# Mutating a minibinder against pyridoxamine 5'-phosphate oxidase

The target is pyridoxamine 5'-phosphate oxidase from Propionibacteriaceae.

Target sequence: MTSEPGQGVTYFSRLDADECWALLAEAEVGRVAWAHAGGILVIPANYRIHDRTIEFQTTEGGALSRLVEPTVVAFEVDEIDAETAMGWSVLIQGQSGPAAVDSDERVSWLDGERPVWVAITPGQISGRVVSGTKRGGK

Starting binder: RRAFSDAIMRLIEEQEENSVDIARNFVKYLKKFGDKEIIREALDFAEEFAEKHGLEEEFEEIIEELREALR

Computed backbone of the complex, before any changes:
Amino acid sequence: MTSEPGQGVTYFSRLDADECWALLAEAEVGRVAWAHAGGILVIPANYRIHDRTIEFQTTEGGALSRLVEPTVVAFEVDEIDAETAMGWSVLIQGQSGPAAVDSDERVSWLDGERPVWVAITPGQISGRVVSGTKRGGK
Amino acid sequence: RRAFSDAIMRLIEEQEENSVDIARNFVKYLKKFGDKEIIREALDFAEEFAEKHGLEEEFEEIIEELREALR
């Protein structure tokens, strides 16, 4: 994944699983993608990590709440700075389902708004670290 | 962001022939986002890498920029 000097290119390397999980632990928002009757949905979610399982909270009746039913999903997180063209991305391919959490924390006390916890169990994790475009940049 | 910085240093080691280009971008990133501890580690890495691979001249500006960022 190298190129000749002086051309607009990106250098990258694959991340191993440990590097991927370390990066995921340093970020807060990812994107959940899955097939739906009308196409593919991609929705951002604020996540946490529990035993190398992705967990996120959503509202009852929202689009993400349907993922308590086992569903093949992709989960992606990235942080790429446009100015420096430095960054990383991590992709998890796995299956959604209900999270096995003790729900002892409340985020809302409003009636009719109850948190729903979804878990994504990874089947595969992959990622890359990226550096720079040389064209027009220094 | 220790995990990212570690991954970039590994990328530099893996791509010696492109290492100067990658390191220049890394310096720009570190000046924007790095704390002093991470910048000091990057400086140590750059000095050691340049000496090991005979790239002292090519890394001269990179090293000076990292030193300046620590002042």

All structures and effects described here are computed predictions, not measurements, and real binding may differ.

## Side chains along the two binder helices

The first variant changes tyrosine 29 to tryptophan and is predicted to be advantageous. In the binder's second helix, Tyr29 packs against target Thr84. Tryptophan keeps that contact and also reaches Met86, so its larger ring probably covers more nonpolar surface. This variant becomes the parent sequence.

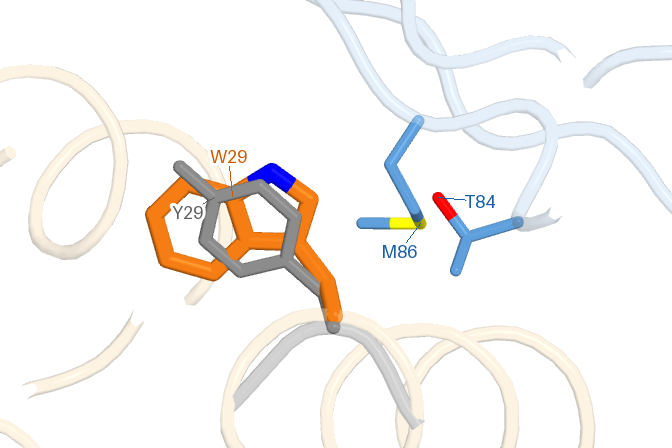
Tyrosine 29 to tryptophan beside Thr84 and Met86, with the old side chain in gray, the new one in orange and target residues in blue. Only one of the repeated predictions is pictured each time, with dashes for its possible hydrogen bonds; the text goes by what most predictions agree on, which may be fewer bonds.

Mutating arginine 10 to leucine, leucine 11 to asparagine and isoleucine 22 to alanine is predicted to be severely damaging. In the parent, Arg10 of the first helix forms a salt bridge with target Glu19 and hydrogen bonds with Ser13 and the Arg14 backbone. Leu11 rests on target Phe12 and Ser13, and Ile22 on target Tyr11 and Ser131. The variant cannot be placed reliably on the target, perhaps because it gives up charge pairing and hydrophobic bulk at once.

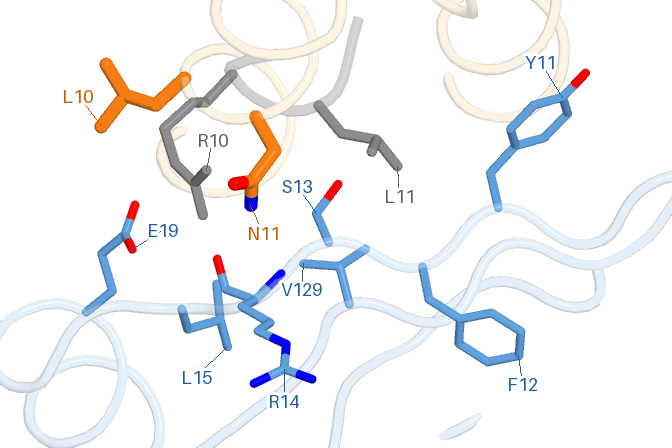
Arginine 10 to leucine and leucine 11 to asparagine, with target Tyr11 to Leu15, Glu19 and Val129.

A variant with asparagine 18 to lysine, lysine 32 to proline and phenylalanine 33 to tyrosine is inferior by the score. Lys18 still lies against target Tyr11, but Pro32 loses the salt bridges to target Asp81 and Glu83, and Tyr33 only grazes Asp81. Proline may also distort the second helix. The Trp29 design remains the parent.

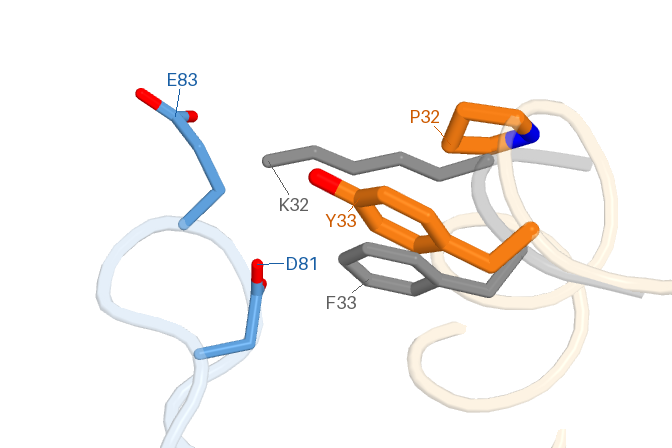
Lysine 32 to proline and phenylalanine 33 to tyrosine, near target Asp81 and Glu83.

## Binder position 11 and the target strands

Arginine 1 to glycine, together with leucine 11 to methionine, is predicted to strengthen binding. Gly1 gives up a salt bridge to target Glu79 but keeps the backbone hydrogen bond to Glu26. Met11 retains leucine's contacts with target Phe12 and Ser13 and adds Tyr11 and Val129. Its longer, flexible chain is the likelier source of the gain, although neither mutation is tested alone. Both enter the parent sequence.

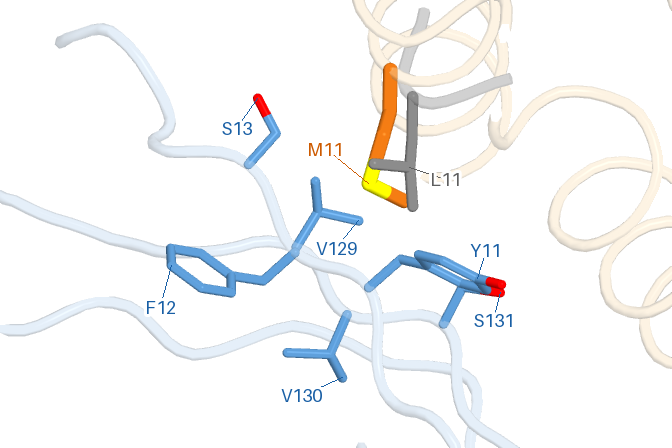
Leucine 11 to methionine among target Tyr11 to Ser13 and Val129 to Ser131.

Changing methionine 11 to valine and aspartate 21 to valine is predicted to weaken binding. Val11 reaches only target Ser13, and Val21, in the second helix, cannot make aspartate's hydrogen bond to target Tyr11. Binder Ala7 and Phe26 also lose their packing, which suggests a wider loosening. Neither mutation is kept.

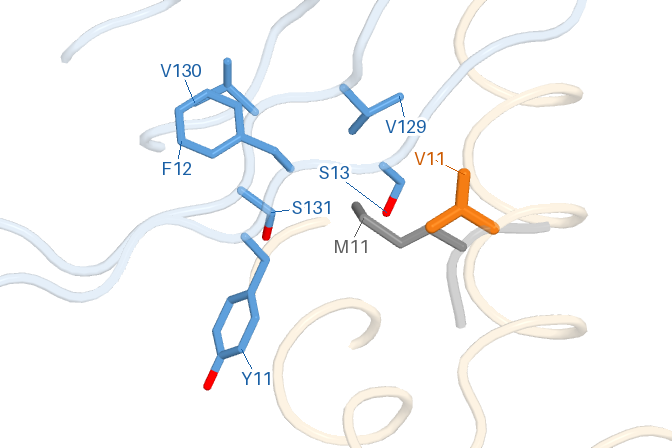
Methionine 11 to valine, with target Tyr11 to Ser13 and Val129 to Ser131.

The pairing of methionine 11 to serine with glutamine 15 to tyrosine is far inferior by the score. Ser11 makes only marginal contact with target Ser13. In the loop between the binder's helices, Tyr15 packs on Ser13 but lacks glutamine's hydrogen bond to the target's Phe12 backbone. As with valine, a short side chain at position 11 seems to leave the site underfilled, and the parent stands.

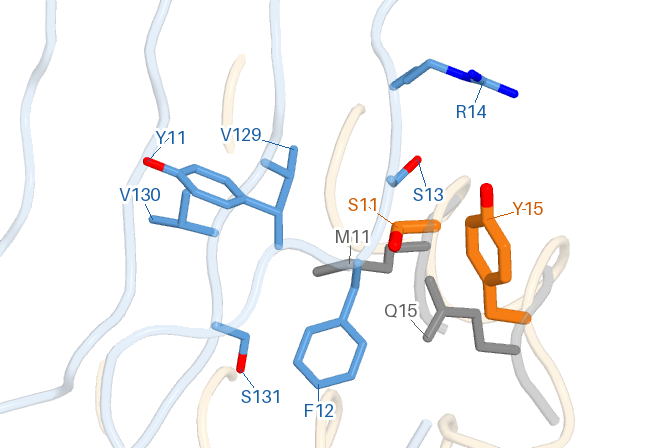
Methionine 11 to serine and glutamine 15 to tyrosine, with target Tyr11 to Arg14 and Val129 to Ser131.

## The N-terminal part of the first helix

Glycine 1 to alanine and arginine 2 to lysine are predicted to be tolerated, with essentially no change. Both positions hydrogen bond to target Glu26 through the backbone, which works with either pair of side chains. The parent stays as it is.

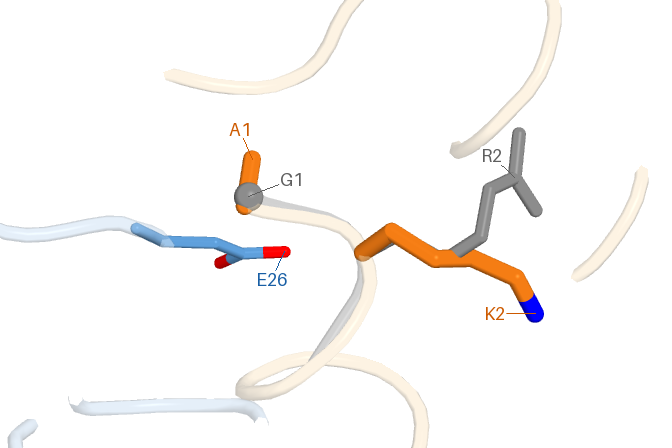
Glycine 1 to alanine and arginine 2 to lysine, beside target Glu26.

Combining arginine 2 to lysine, phenylalanine 4 to methionine and isoleucine 8 to valine gives a variant that is superior by the score. Lys2 keeps the backbone bond to target Glu26, and Met4 covers the same target patch as phenylalanine: Met86, Gly87, Trp88 and Val129. Val8 holds on to Met86 but no longer reaches Val129. Binder Gln15 gains a hydrogen bond to target Ser13 while Arg10 loses one. These contacts do not clearly explain the gain. All three mutations join the parent sequence.

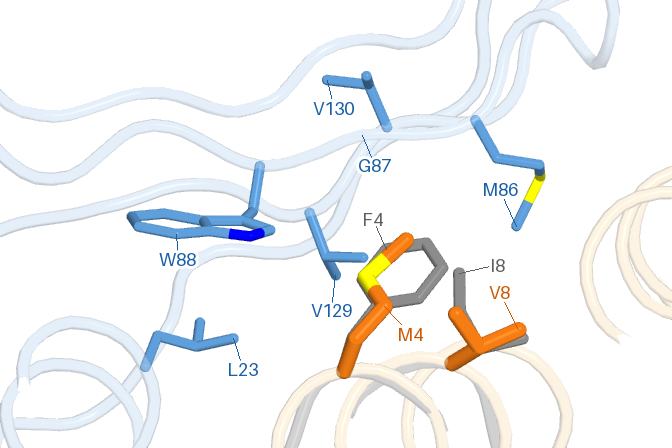
Phenylalanine 4 to methionine and isoleucine 8 to valine, with target Leu23, Met86 to Trp88, Val129 and Val130.

Alanine 7 to asparagine with aspartate 21 to serine is predicted to weaken binding greatly. Ala7 sits against target Val129, whereas Asn7 also meets Leu15 and Glu19, possibly pushing a polar amide into a tight, largely nonpolar space. Binder Arg10 stops packing against Glu19, and Ser21 loses the hydrogen bond to target Tyr11. The variant is discarded.

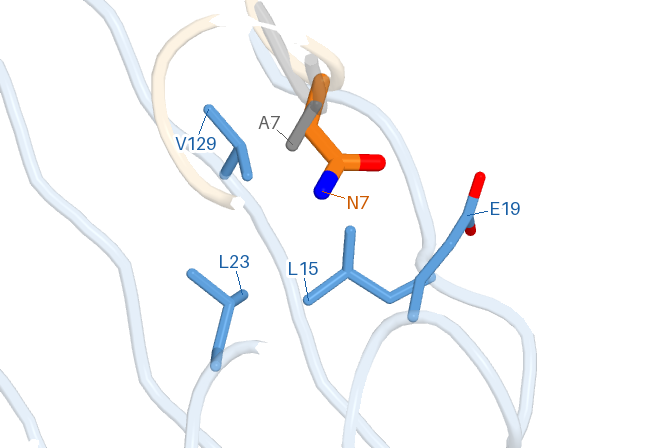
Alanine 7 to asparagine among target Leu15, Glu19, Leu23 and Val129.

## Around binder Asn25 and Arg10

Mutating asparagine 25 to phenylalanine and lysine 32 to phenylalanine is predicted to be highly damaging. In the second helix, Asn25 packs on target Met86 and hydrogen bonds to Ser131 and the Gly132 backbone. Phe25 touches Met86, Gly132 and Thr133 but makes neither bond. Phe32 trades the salt bridges with target Asp81 and Glu83 for packing on Thr84. Aromatic bulk appears a poor substitute for these polar pairings, and the parent is retained.

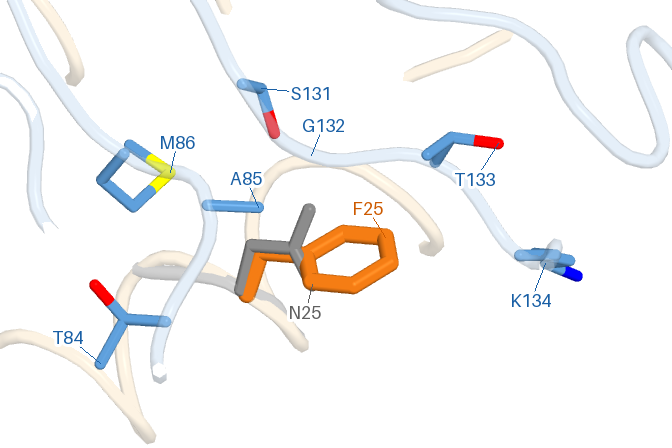
Asparagine 25 to phenylalanine, with target Thr84 to Met86 and Ser131 to Lys134.

The variant carrying lysine 2 to arginine, alanine 7 to serine and arginine 10 to histidine is inferior by the score. Arg2 and Ser7 keep their predecessors' contacts. His10 hydrogen bonds to target Glu19 but loses both the salt bridge and the bond to the Arg14 backbone, plausibly because it is shorter and mostly uncharged. These mutations are dropped.

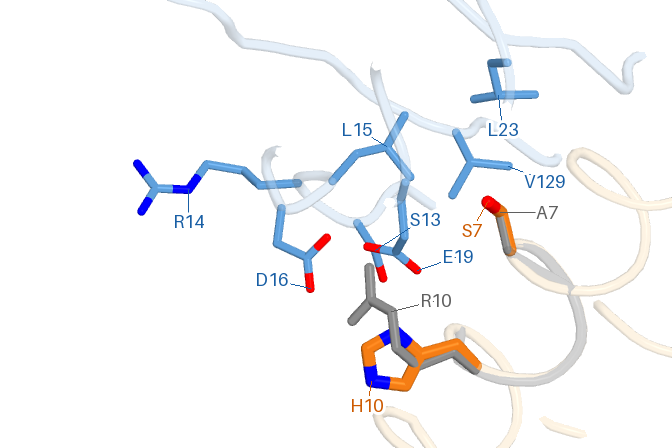
Alanine 7 to serine and arginine 10 to histidine, with target Ser13 to Asp16, Glu19, Leu23 and Val129.

With alanine 3 to phenylalanine and asparagine 25 to histidine, predicted binding is much weaker. Phe3 touches target Ala22, Leu23 and Glu26 as alanine does, but positions 2 and 3 both lose their backbone bonds to Glu26, as though the ring props the helix away. His25 bonds to the target's Lys134 backbone instead of Ser131 and Gly132. The parent is unchanged.

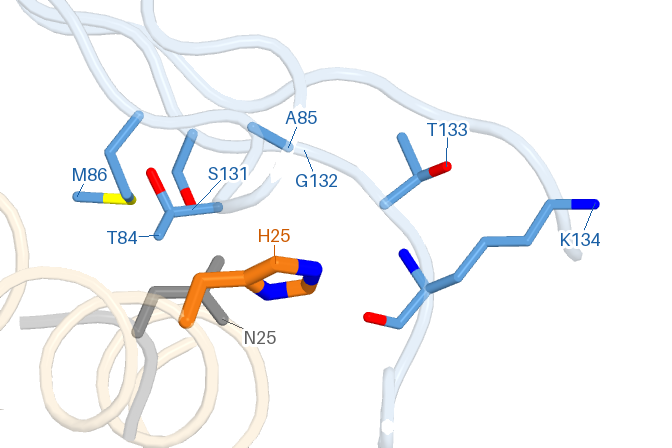
Asparagine 25 to histidine, with target Thr84 to Met86 and Ser131 to Lys134.

Arginine 10 to threonine, isoleucine 22 to tyrosine and lysine 32 to arginine together prove far inferior by the score. Thr10 scarcely reaches target Glu19. Tyr22 adds contact with target Thr133, but neighboring Asp21 loses its hydrogen bond to target Tyr11. Arg32 preserves the salt bridges to target Asp81 and Glu83, so suspicion falls mainly on the other two mutations. None is carried forward.

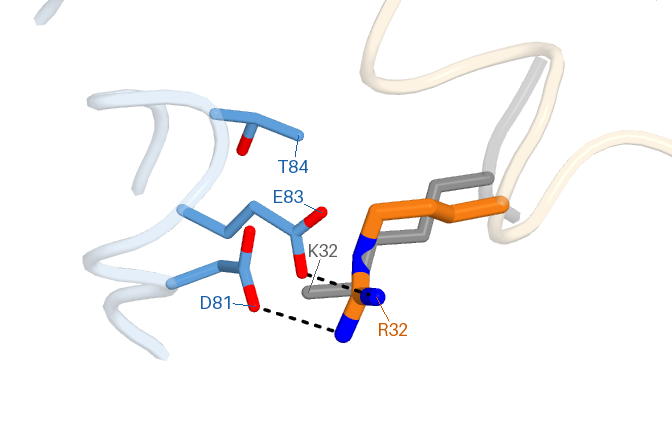
Lysine 32 to arginine, near target Asp81, Glu83 and Thr84.

## Binder position 29 and the connecting loop

On its own, tryptophan 29 to aspartate is predicted to be damaging. Asp29 touches target Met86 but not Thr84, and binder Met4 loses contact with target Val129. A small, charged side chain probably covers this surface poorly, and it brings negative charge near the target's acidic Asp81 and Glu83. Trp29 stays.

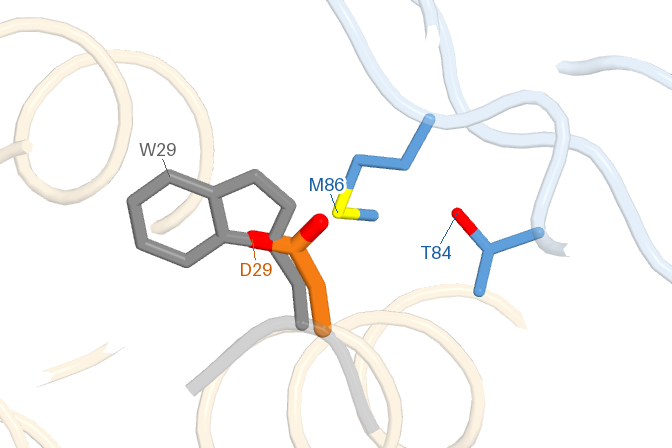
Tryptophan 29 to aspartate, with target Thr84 and Met86.

Restoring two starting residues, by mutating glycine 1 to arginine and tryptophan 29 to tyrosine, is predicted to weaken binding. Arg1 recovers the salt bridge to target Glu79, but Tyr29 packs only on Met86, whereas tryptophan spans Thr84 as well. This agrees with the first variant, and the parent is kept.

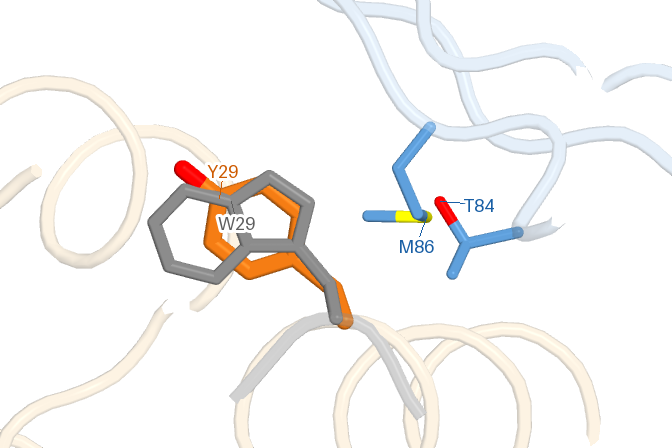
Tryptophan 29 to tyrosine, with target Thr84 and Met86.

Glutamine 15 to methionine is predicted to be neutral. The loop residue exchanges hydrogen bonds with target Ser13 and the Phe12 backbone for packing on target Tyr11, while binder Arg10 regains its bond to Ser13. The gains and losses may simply cancel, and Gln15 remains.

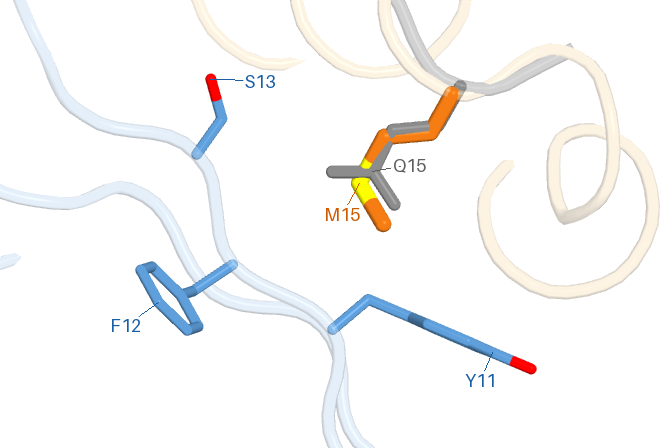
Glutamine 15 to methionine, beside target Tyr11, Phe12 and Ser13.

## What the target asks of a binder

The best design differs from the start by Gly1, Lys2, Met4, Val8, Met11 and Trp29. It is far superior by the score, and its interface is predicted with confidence.

Final binder: GKAMSDAVMRMIEEQEENSVDIARNFVKWLKKFGDKEIIREALDFAEEFAEKHGLEEEFEEIIEELREALR

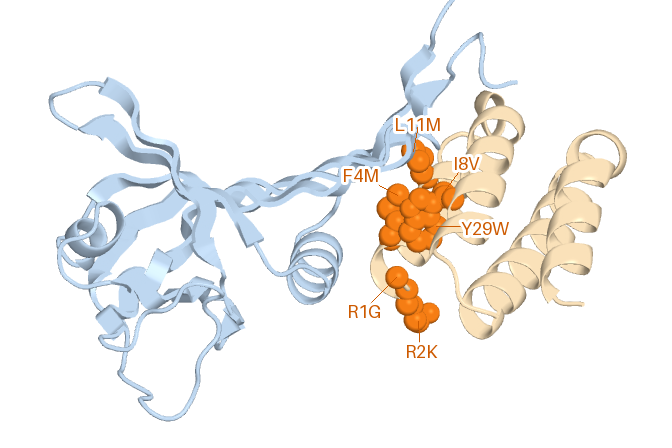
The final complex, with the target in pale blue, the binder in pale orange and side chains that differ from the start as orange spheres.

The predictions favor nonpolar side chains over the target's Met86 and Val129. The best-supported choice is tryptophan at binder position 29, spanning target Thr84 and Met86. Position 11 appears to need a long hydrophobic chain such as methionine, while Met4, Val8 and Ile22 complete the packing. Alanine suits positions 3 and 7, where the first helix lies close to the target.

Around this core, the predictions favor specific polar partners: Arg10 for target Glu19, Asp21 for target Tyr11, Asn25 for target Ser131 and Gly132, and a positive charge at position 32 for target Asp81 and Glu83. Positions 1 and 2 bond through the backbone and allow some variation, and position 15 accepts glutamine or methionine.

The changes to avoid are short side chains at 10 and 11, larger ones at 3 and 7, rings at 25, aspartate or tyrosine at 29, and loss of the charges at 21 and 32. Apart from position 29, these cautions come from combined mutations, so each one's share of the predicted damage is uncertain.